An exposed β-strand offers backbone hydrogen bonds that water already satisfies, so a binder must replace that water while fitting its side chains among both apolar and polar neighbors. This site on Cu-Zn superoxide dismutase posed that problem across several strands and their flanking loops. All structures and binding changes described here were computed, and none was measured.

Target sequence: MVRDRLRVMEQKINTITGTATFTEKNGKVTFVAKIAGLQPGIHAIHIHEKSDCSASDGSSAGGHWNPTFKKHGKWGIEEHHKGDIGNFTADEKGNGTITLTTDEWSIGGEDATKDILGKGLIVHQGADDFVSQPAGNAGARVACSAIIK

Starting minibinder, 64 residues: RVYERVFDDARANERARLRLQERFARVGDTLYLGFDFRDDEDDSRTFTQVDPRTGDLYILRLRR

Here is the predicted structure of the unmutated complex.
């Protein structure tokens, strides 16, 4: 058995770190992500179809979560994927935040077109252009998070 | 606090990652997600997870 050691190391956080939460209240879900260590600039963030972060390039998460079979678009317009969260800006220190509150999602529940469980959250290197199909031409996947209970 | 563990065994790293996710995923009506990041500089992978009760940060690295 490989011996794993928990170390308290002098902190050298020179890599990407982050947190994300989904909170369901009163028929709405509030999403908050706070990410550090990104290249400065605009990054896309989307919900993808699988909670599978096993591939190092994020390909295991599949495409955009699109249970309603709509075109990719900007959040809030008629045509958008359920996972079409959008863009956020990493500042010159590499820190970025994004918040979204919506009734289009649920945590569990009977409506599979709203249920975010079993899906994957993906941060992209580039920005979502809000028009290119199927993914807004956002570029490589630089972070993955499994939405599991 | 920041807790870091470094692995050279991908299976052990994956088990530890899943255990942290299960341990810290739910408090009430809130899901707390960890993040997997690829560090292209040294071809390693980093997983981070926050303990929602204490604010402590857990970092699991898979070297190579």
């Amino acid at each position: 058995m490989v011996r794993d050691r928990l170390r308290v190391m002098e902190q050298k956080i020179n890599t990407i770190t982050g947190t994300a939460t989904f909170t369901e209240k009163n028929g709405k879900v509030t999403f908050v992500a706070k990410i550090a260590g990104l290249q400065p600039g605009i990054h896309a963030i989307h919900i993808h179809e699988k909670s599978d972060c096993s591939a190092s390039d994020g390909s295991s998460a599949g495409g955009h979560w699109n249970p309603t079979f709509k075109k990719h678009g900007k959040w809030g317009i008629e045509e958008h994927h359920k996972g079409d969260i959008g863009n956020f800006t990493a500042d010159e220190k590499g820190n970025g935040t994004i918040t979204l509150t919506t009734d289009e999602w649920s945590i569990g529940g009977e409506d599979a077109t709203k249920d975010i469980l079993g899906k994957g959250l993906i941060v992209h290197q580039g920005a979502d252009d809000f028009v290119s199909q199927p993914a807004g031409n956002a570029g490589a996947r630089v972070a993955c998070s499994a939405i599991i209970k | 606090r920041v807790y870091e563990r470094v692995f050279d065994d991908a299976r052990a790293n994956e088990r530890a990652r899943l255990r942290l996710q299960e341990r810290f995923a739910r408090v009430g009506d809130t899901l707390y997600l960890g993040f997997d990041f690829r560090d292209d500089e040294d071809d390693s992978r980093t997983f981070t997870q926050v303990d929602p009760r204490t604010g402590d940060l857990y970092i699991l690295r898979l070297r190579r």

In the starting model, binder strand 2 paired with target A20 and F22, and strand 3 with target C144. The binder's helix lay against the target's C-terminus, and strand 1 near its N-terminus. Each mutant was made from the running best and compared with it.

## D36V

Binder D36, in strand 3, touched target C53 and shared a backbone hydrogen bond with C144. D36V was favored by the calculation and became the running best. Valine kept the hydrogen bond without the C53 contact, and binder F35 gained target I35. A β-branched residue probably suited the strand and avoided the cost of desolvating a carboxylate.

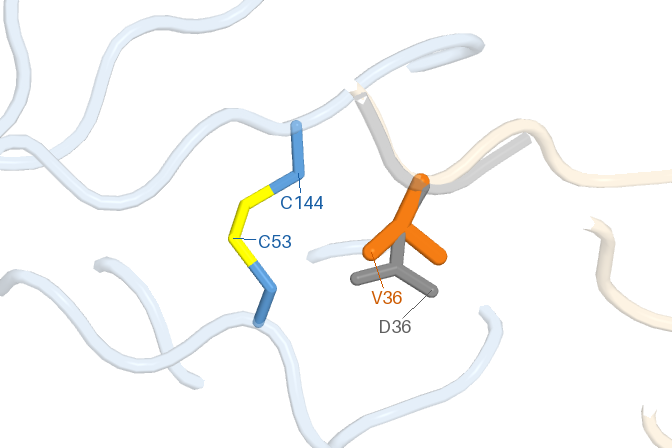
D36V beside target C53 and C144, with the old side chain gray, the new one orange and target residues blue. The close-ups each come from a single predicted structure, whose polar contacts are dashed; some don't hold up in repeat predictions, and the text doesn't count them.

## F37L/I59L

Binder F37, in strand 3, lay against target I16, T17, G18, I35 and A143, while I59, in binder strand 5, grazed target T15. F37L/I59L was computed to be unfavorable. L37 reached target T15 but lost T17, G18 and I35, and binder L59 remained peripheral. Loss of the ring's broad packing was the likelier cause, although neither mutation was isolated.

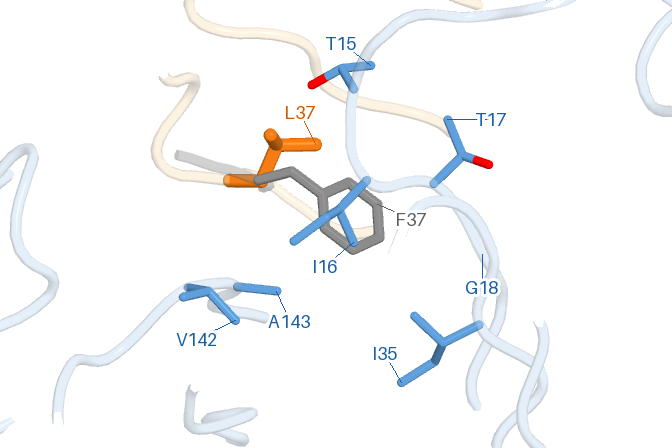
F37L among target I16, T17, G18, I35 and A143.

## R45V

In strand 4, binder R45 hydrogen-bonded to the backbone of target S54 and rested on S56. The calculation disfavored R45V. Valine lost the bond and only brushed S56, suggesting that this target loop called for a long, polar side chain.

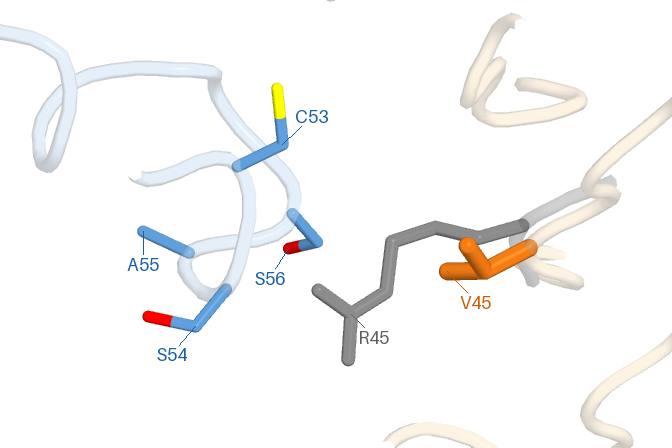
R45V beside the target loop from C53 to S56.

## T48K

Binder T48, also in strand 4, contacted target T17 and hydrogen-bonded to the G18 backbone. T48K was disfavored by the calculation. Lysine retained T17 but bonded to the target I16 backbone instead. The exchange may not have repaid the cost of ordering a flexible, charged side chain.

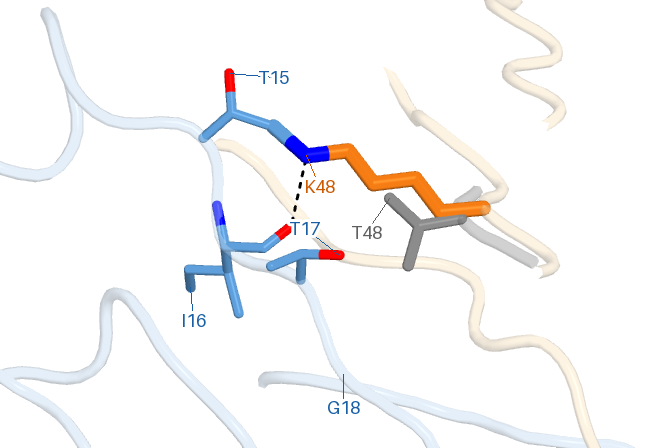
T48K with target T15 through G18.

## V36F

Binder V36 engaged the target through its backbone bond to C144. V36F was computed to be unfavorable, so valine stayed. The ring kept that bond and added packing with target C53, but the binder's helix lost contacts with target A146 and K149. The extra bulk may have shifted the binder.

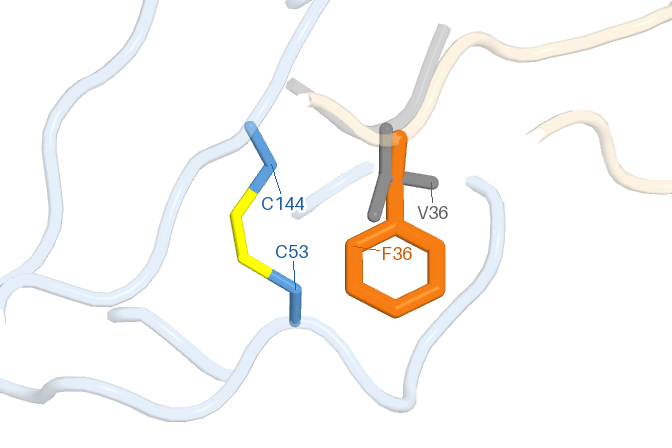
V36F next to target C53 and C144.

## L33F

Binder L33, in strand 2, paired with the backbone of target A20 and nestled among A20, F22 and I147. The calculation strongly disfavored L33F. No reliable binding arrangement emerged, so new contacts could not be assigned. The space that accommodated leucine was plausibly too tight for a rigid ring.

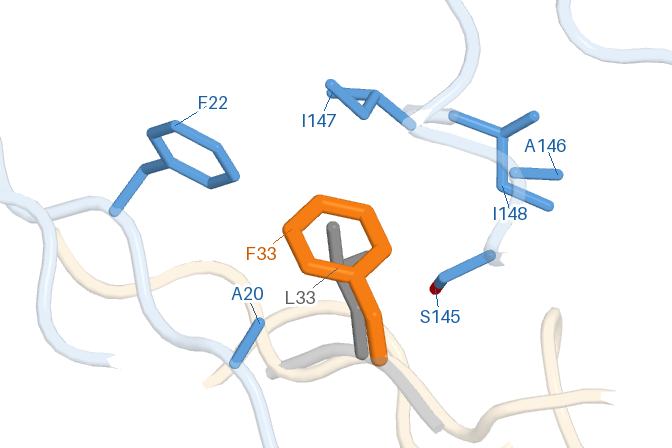
L33F among target A20, F22 and I147.

## Q21V/T30L

On the binder's helix, Q21 hydrogen-bonded to the target A146 backbone and touched I148. Binder T30, in strand 2, met target T21 and hydrogen-bonded to T23. Q21V/T30L was computed to be highly unfavorable, and the complex could not be modeled with confidence. Both mutations removed hydrogen-bonding groups, and valine suits helices poorly, but their effects could not be separated.

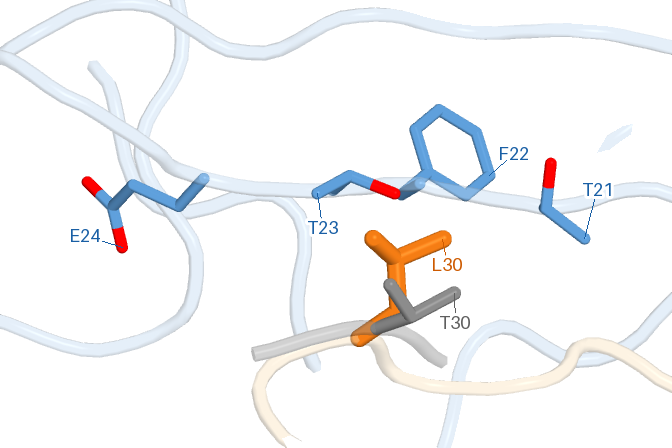
T30L near target T21 and T23, with the mutant laid onto the earlier design's pose.

## L33T/F35T

Alongside binder L33, which contacted target A20, F22 and I147, F35 of binder strand 3 covered a patch including target G18, A20, I35, L121, V123 and A143. L33T/F35T was heavily disfavored by the calculation. The binder's placement became uncertain. Two small, polar residues presumably left this apolar surface underfilled, though the share of each was unknown.

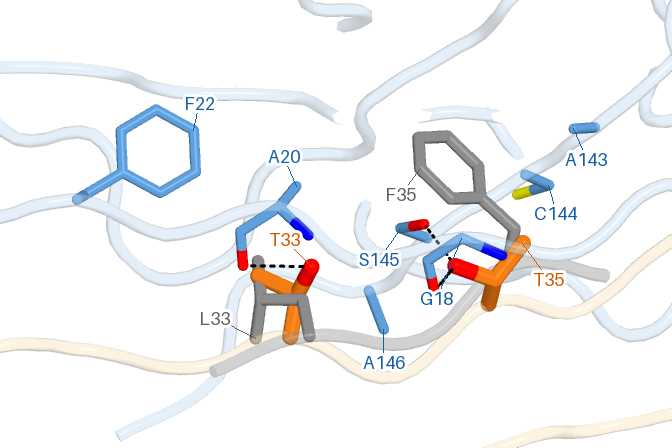
L33T/F35T with target G18, A20, F22, A143 and S145.

## R1K

The binder's N-terminal R1 leaned on target L6. R1K was computed to be unfavorable. Lysine found no lasting partner and binder F35 lost target I35, yet strand 1 gained backbone bonds to target R7 and M9. These mixed changes did not clearly explain the result.

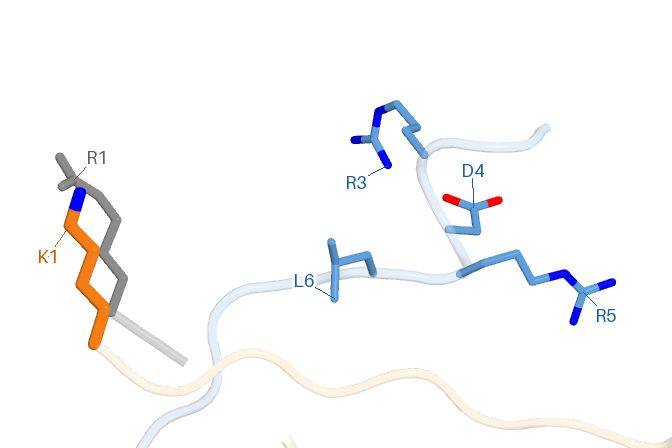
R1K near target R3 through L6.

## V2W/F37L

Binder V2, in strand 1, touched target R7, while binder F37 spanned target I16 to G18, I35 and A143. The calculation disfavored V2W/F37L by a wide margin. Tryptophan lay against target M9 and I13 and bonded to the M9 and Q11 backbones, but leucine held only target T15 and I16. The peripheral gains apparently could not offset thinner central packing, although tryptophan may have carried its own cost.

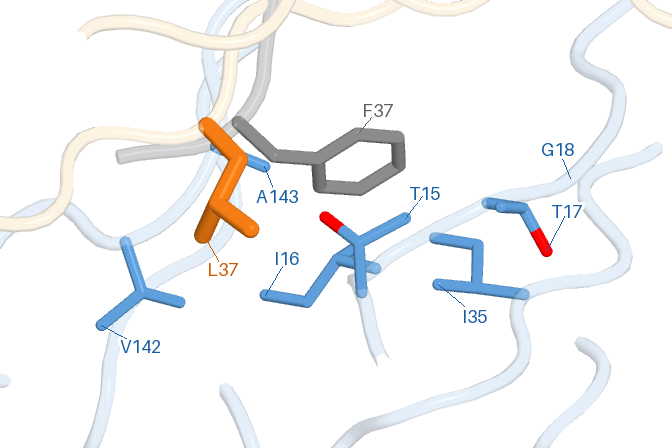
F37L with target T15 through G18, I35 and A143.

## V2D

V2D placed a carboxylate where binder V2 had rested against target R7. It was computed to be strongly unfavorable. Aspartate merely skimmed target R7 and V8, forming no salt bridge, and binder R38 lost its backbone bond to target V142. Aspartate's low strand propensity and desolvation cost may both have contributed.

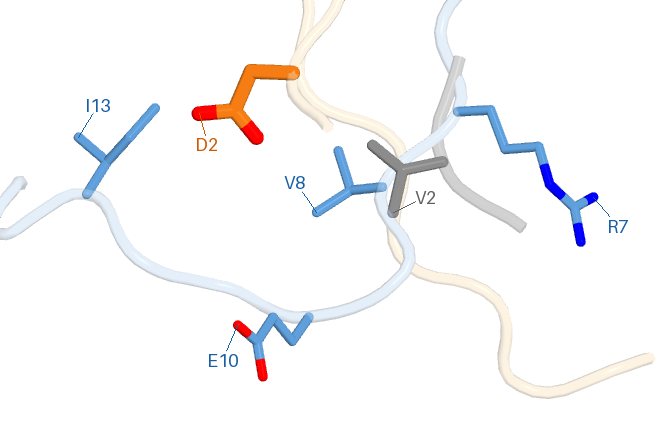
V2D near target R7 and V8, with the old binder laid onto the new pose.

## R38F

Binder R38, in strand 3, contacted target S56 and D57 and paired with the V142 backbone. The calculation favored R38F, which was carried forward. Phenylalanine preserved those contacts and added packing against target G58, V142, A143 and C144, while binder strand 1 gained backbone bonds to target R7 and M9. The flat ring probably filled the space between the target's loop and strand better than arginine had.

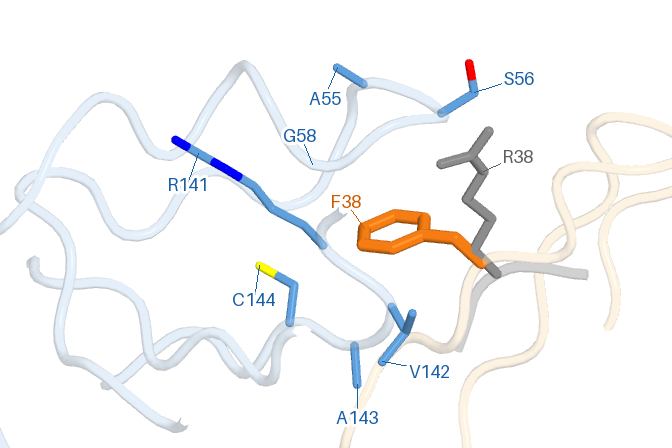
R38F among target S56, G58, V142, A143 and C144.

## D9M

Binder D9, in the loop after strand 1, touched target V2. D9M was disfavored by the calculation. Methionine made no persistent contact, and the backbone bond between binder V2 and target M9 disappeared. Aspartate may have supported a loop shape that positioned the strand.

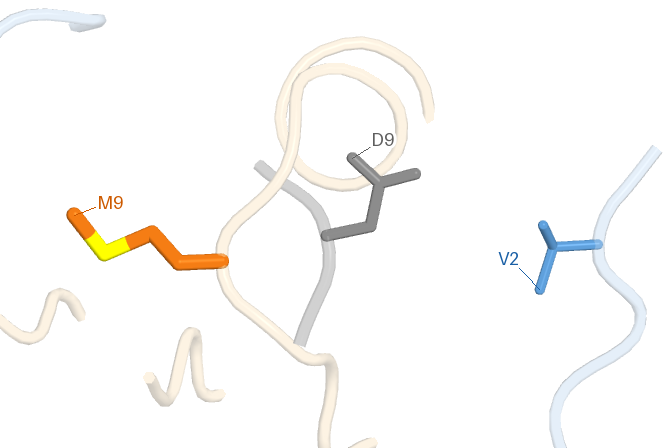
D9M near target V2.

## D43G

In strand 4, binder D43 made only glancing contact with target S56. D43G was computed to be essentially neutral and was not retained. Glycine had no stable target contact, and binder R5, F7 and D9 lost packing near the target's N-terminus. These contacts seemingly contributed little on balance.

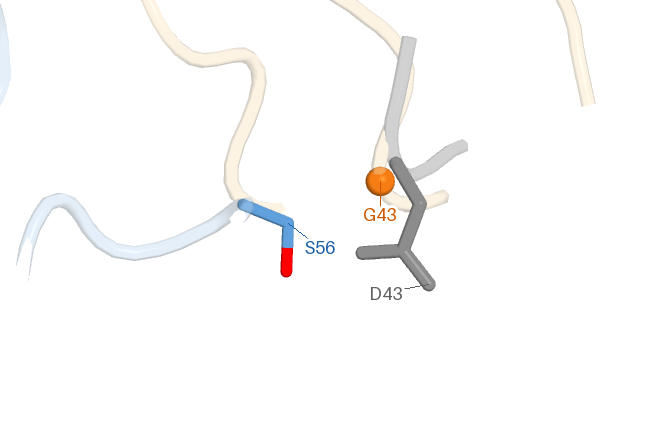
D43G near target S56.

## E4Q/F7N

In strand 1, binder E4 paired with the target R7 backbone and touched M9, while binder F7 lay on target D4. The calculation disfavored E4Q/F7N. Q4 lost the backbone bond and kept only faint contacts, and N7 disengaged. Removing either the negative charge near target R7 or the aromatic ring could have loosened the strand.

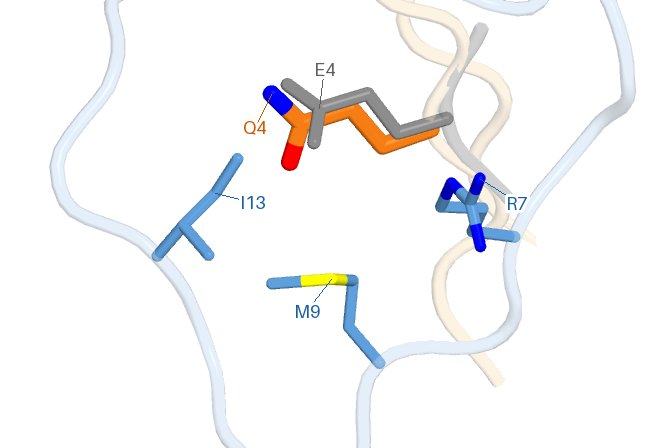
E4Q with target R7, M9 and I13.

## Q21L/D40R

Binder Q21 bonded to the target A146 backbone and touched I148, whereas D40, in a binder loop, had no regular partner. Q21L/D40R was computed to be favorable and became the running best. Leucine gave up the hydrogen bond but kept I148, and arginine lightly touched target A140 and R141. Leucine's helix propensity and apolar surface may have helped, as may the change in charge, but neither mutation was tested alone.

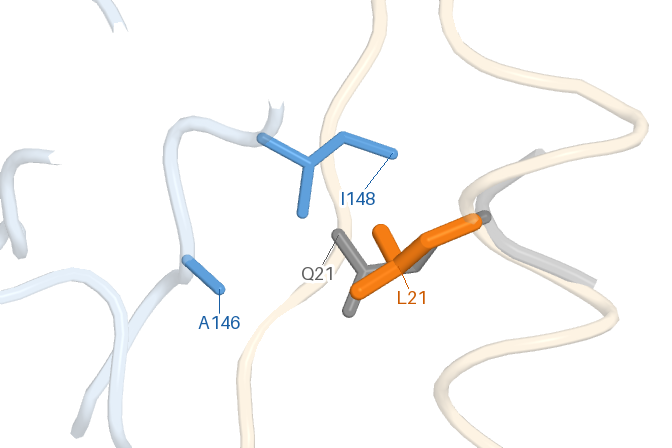
Q21L beside target A146 and I148.

## V36D

Binder V36 now touched target C53 as well as pairing with C144. V36D, which restored the starting residue, was strongly disfavored by the calculation. Aspartate kept both contacts, while binder L31 lost packing with target F22 and binder R45 with target S56. With local contacts unchanged, the penalty probably reflected poorer strand propensity and partial burial of a charge near the target's acidic D52 and D57.

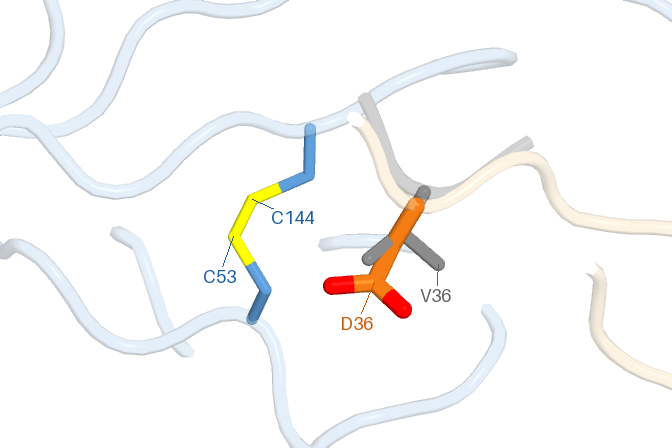
V36D beside target C53 and C144.

## What the predictions favored

The best design overall carried Q21L/D36V/R38F/D40R. It was strongly favored over the start by the calculation, and its interface was predicted with confidence.

Final sequence: RVYERVFDDARANERARLRLLERFARVGDTLYLGFVFFDREDDSRTFTQVDPRTGDLYILRLRR

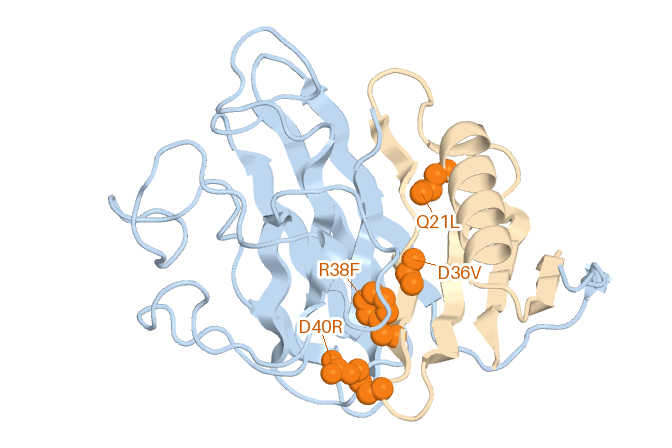
The final complex, with the target pale blue, the binder pale orange and side chains that differ from the start as orange spheres.

The predictions favored a binder whose strands 2 and 3 paired with the backbone of target A20, F22, V142 and C144 and covered the adjoining surface with well-fitted apolar side chains. On the binder, this meant leucine at 33, valine at 36 and phenylalanine at 38. Phenylalanine also appeared preferable at 35 and 37, although that evidence came only from double mutants, as did the support for L21 and R40.

Around this center, the predictions favored keeping binder R45 and T48 as hydrogen-bond partners for the target backbone, and leaving R1, V2 and D9 in place around strand 1. Binder position 43 tolerated glycine. Changes to avoid in the binder were aspartate at 2 or 36, phenylalanine at 33 or 36, and small polar residues at 33 and 35 together. Added hydrophobic bulk was favored only where the site appeared to have room for it.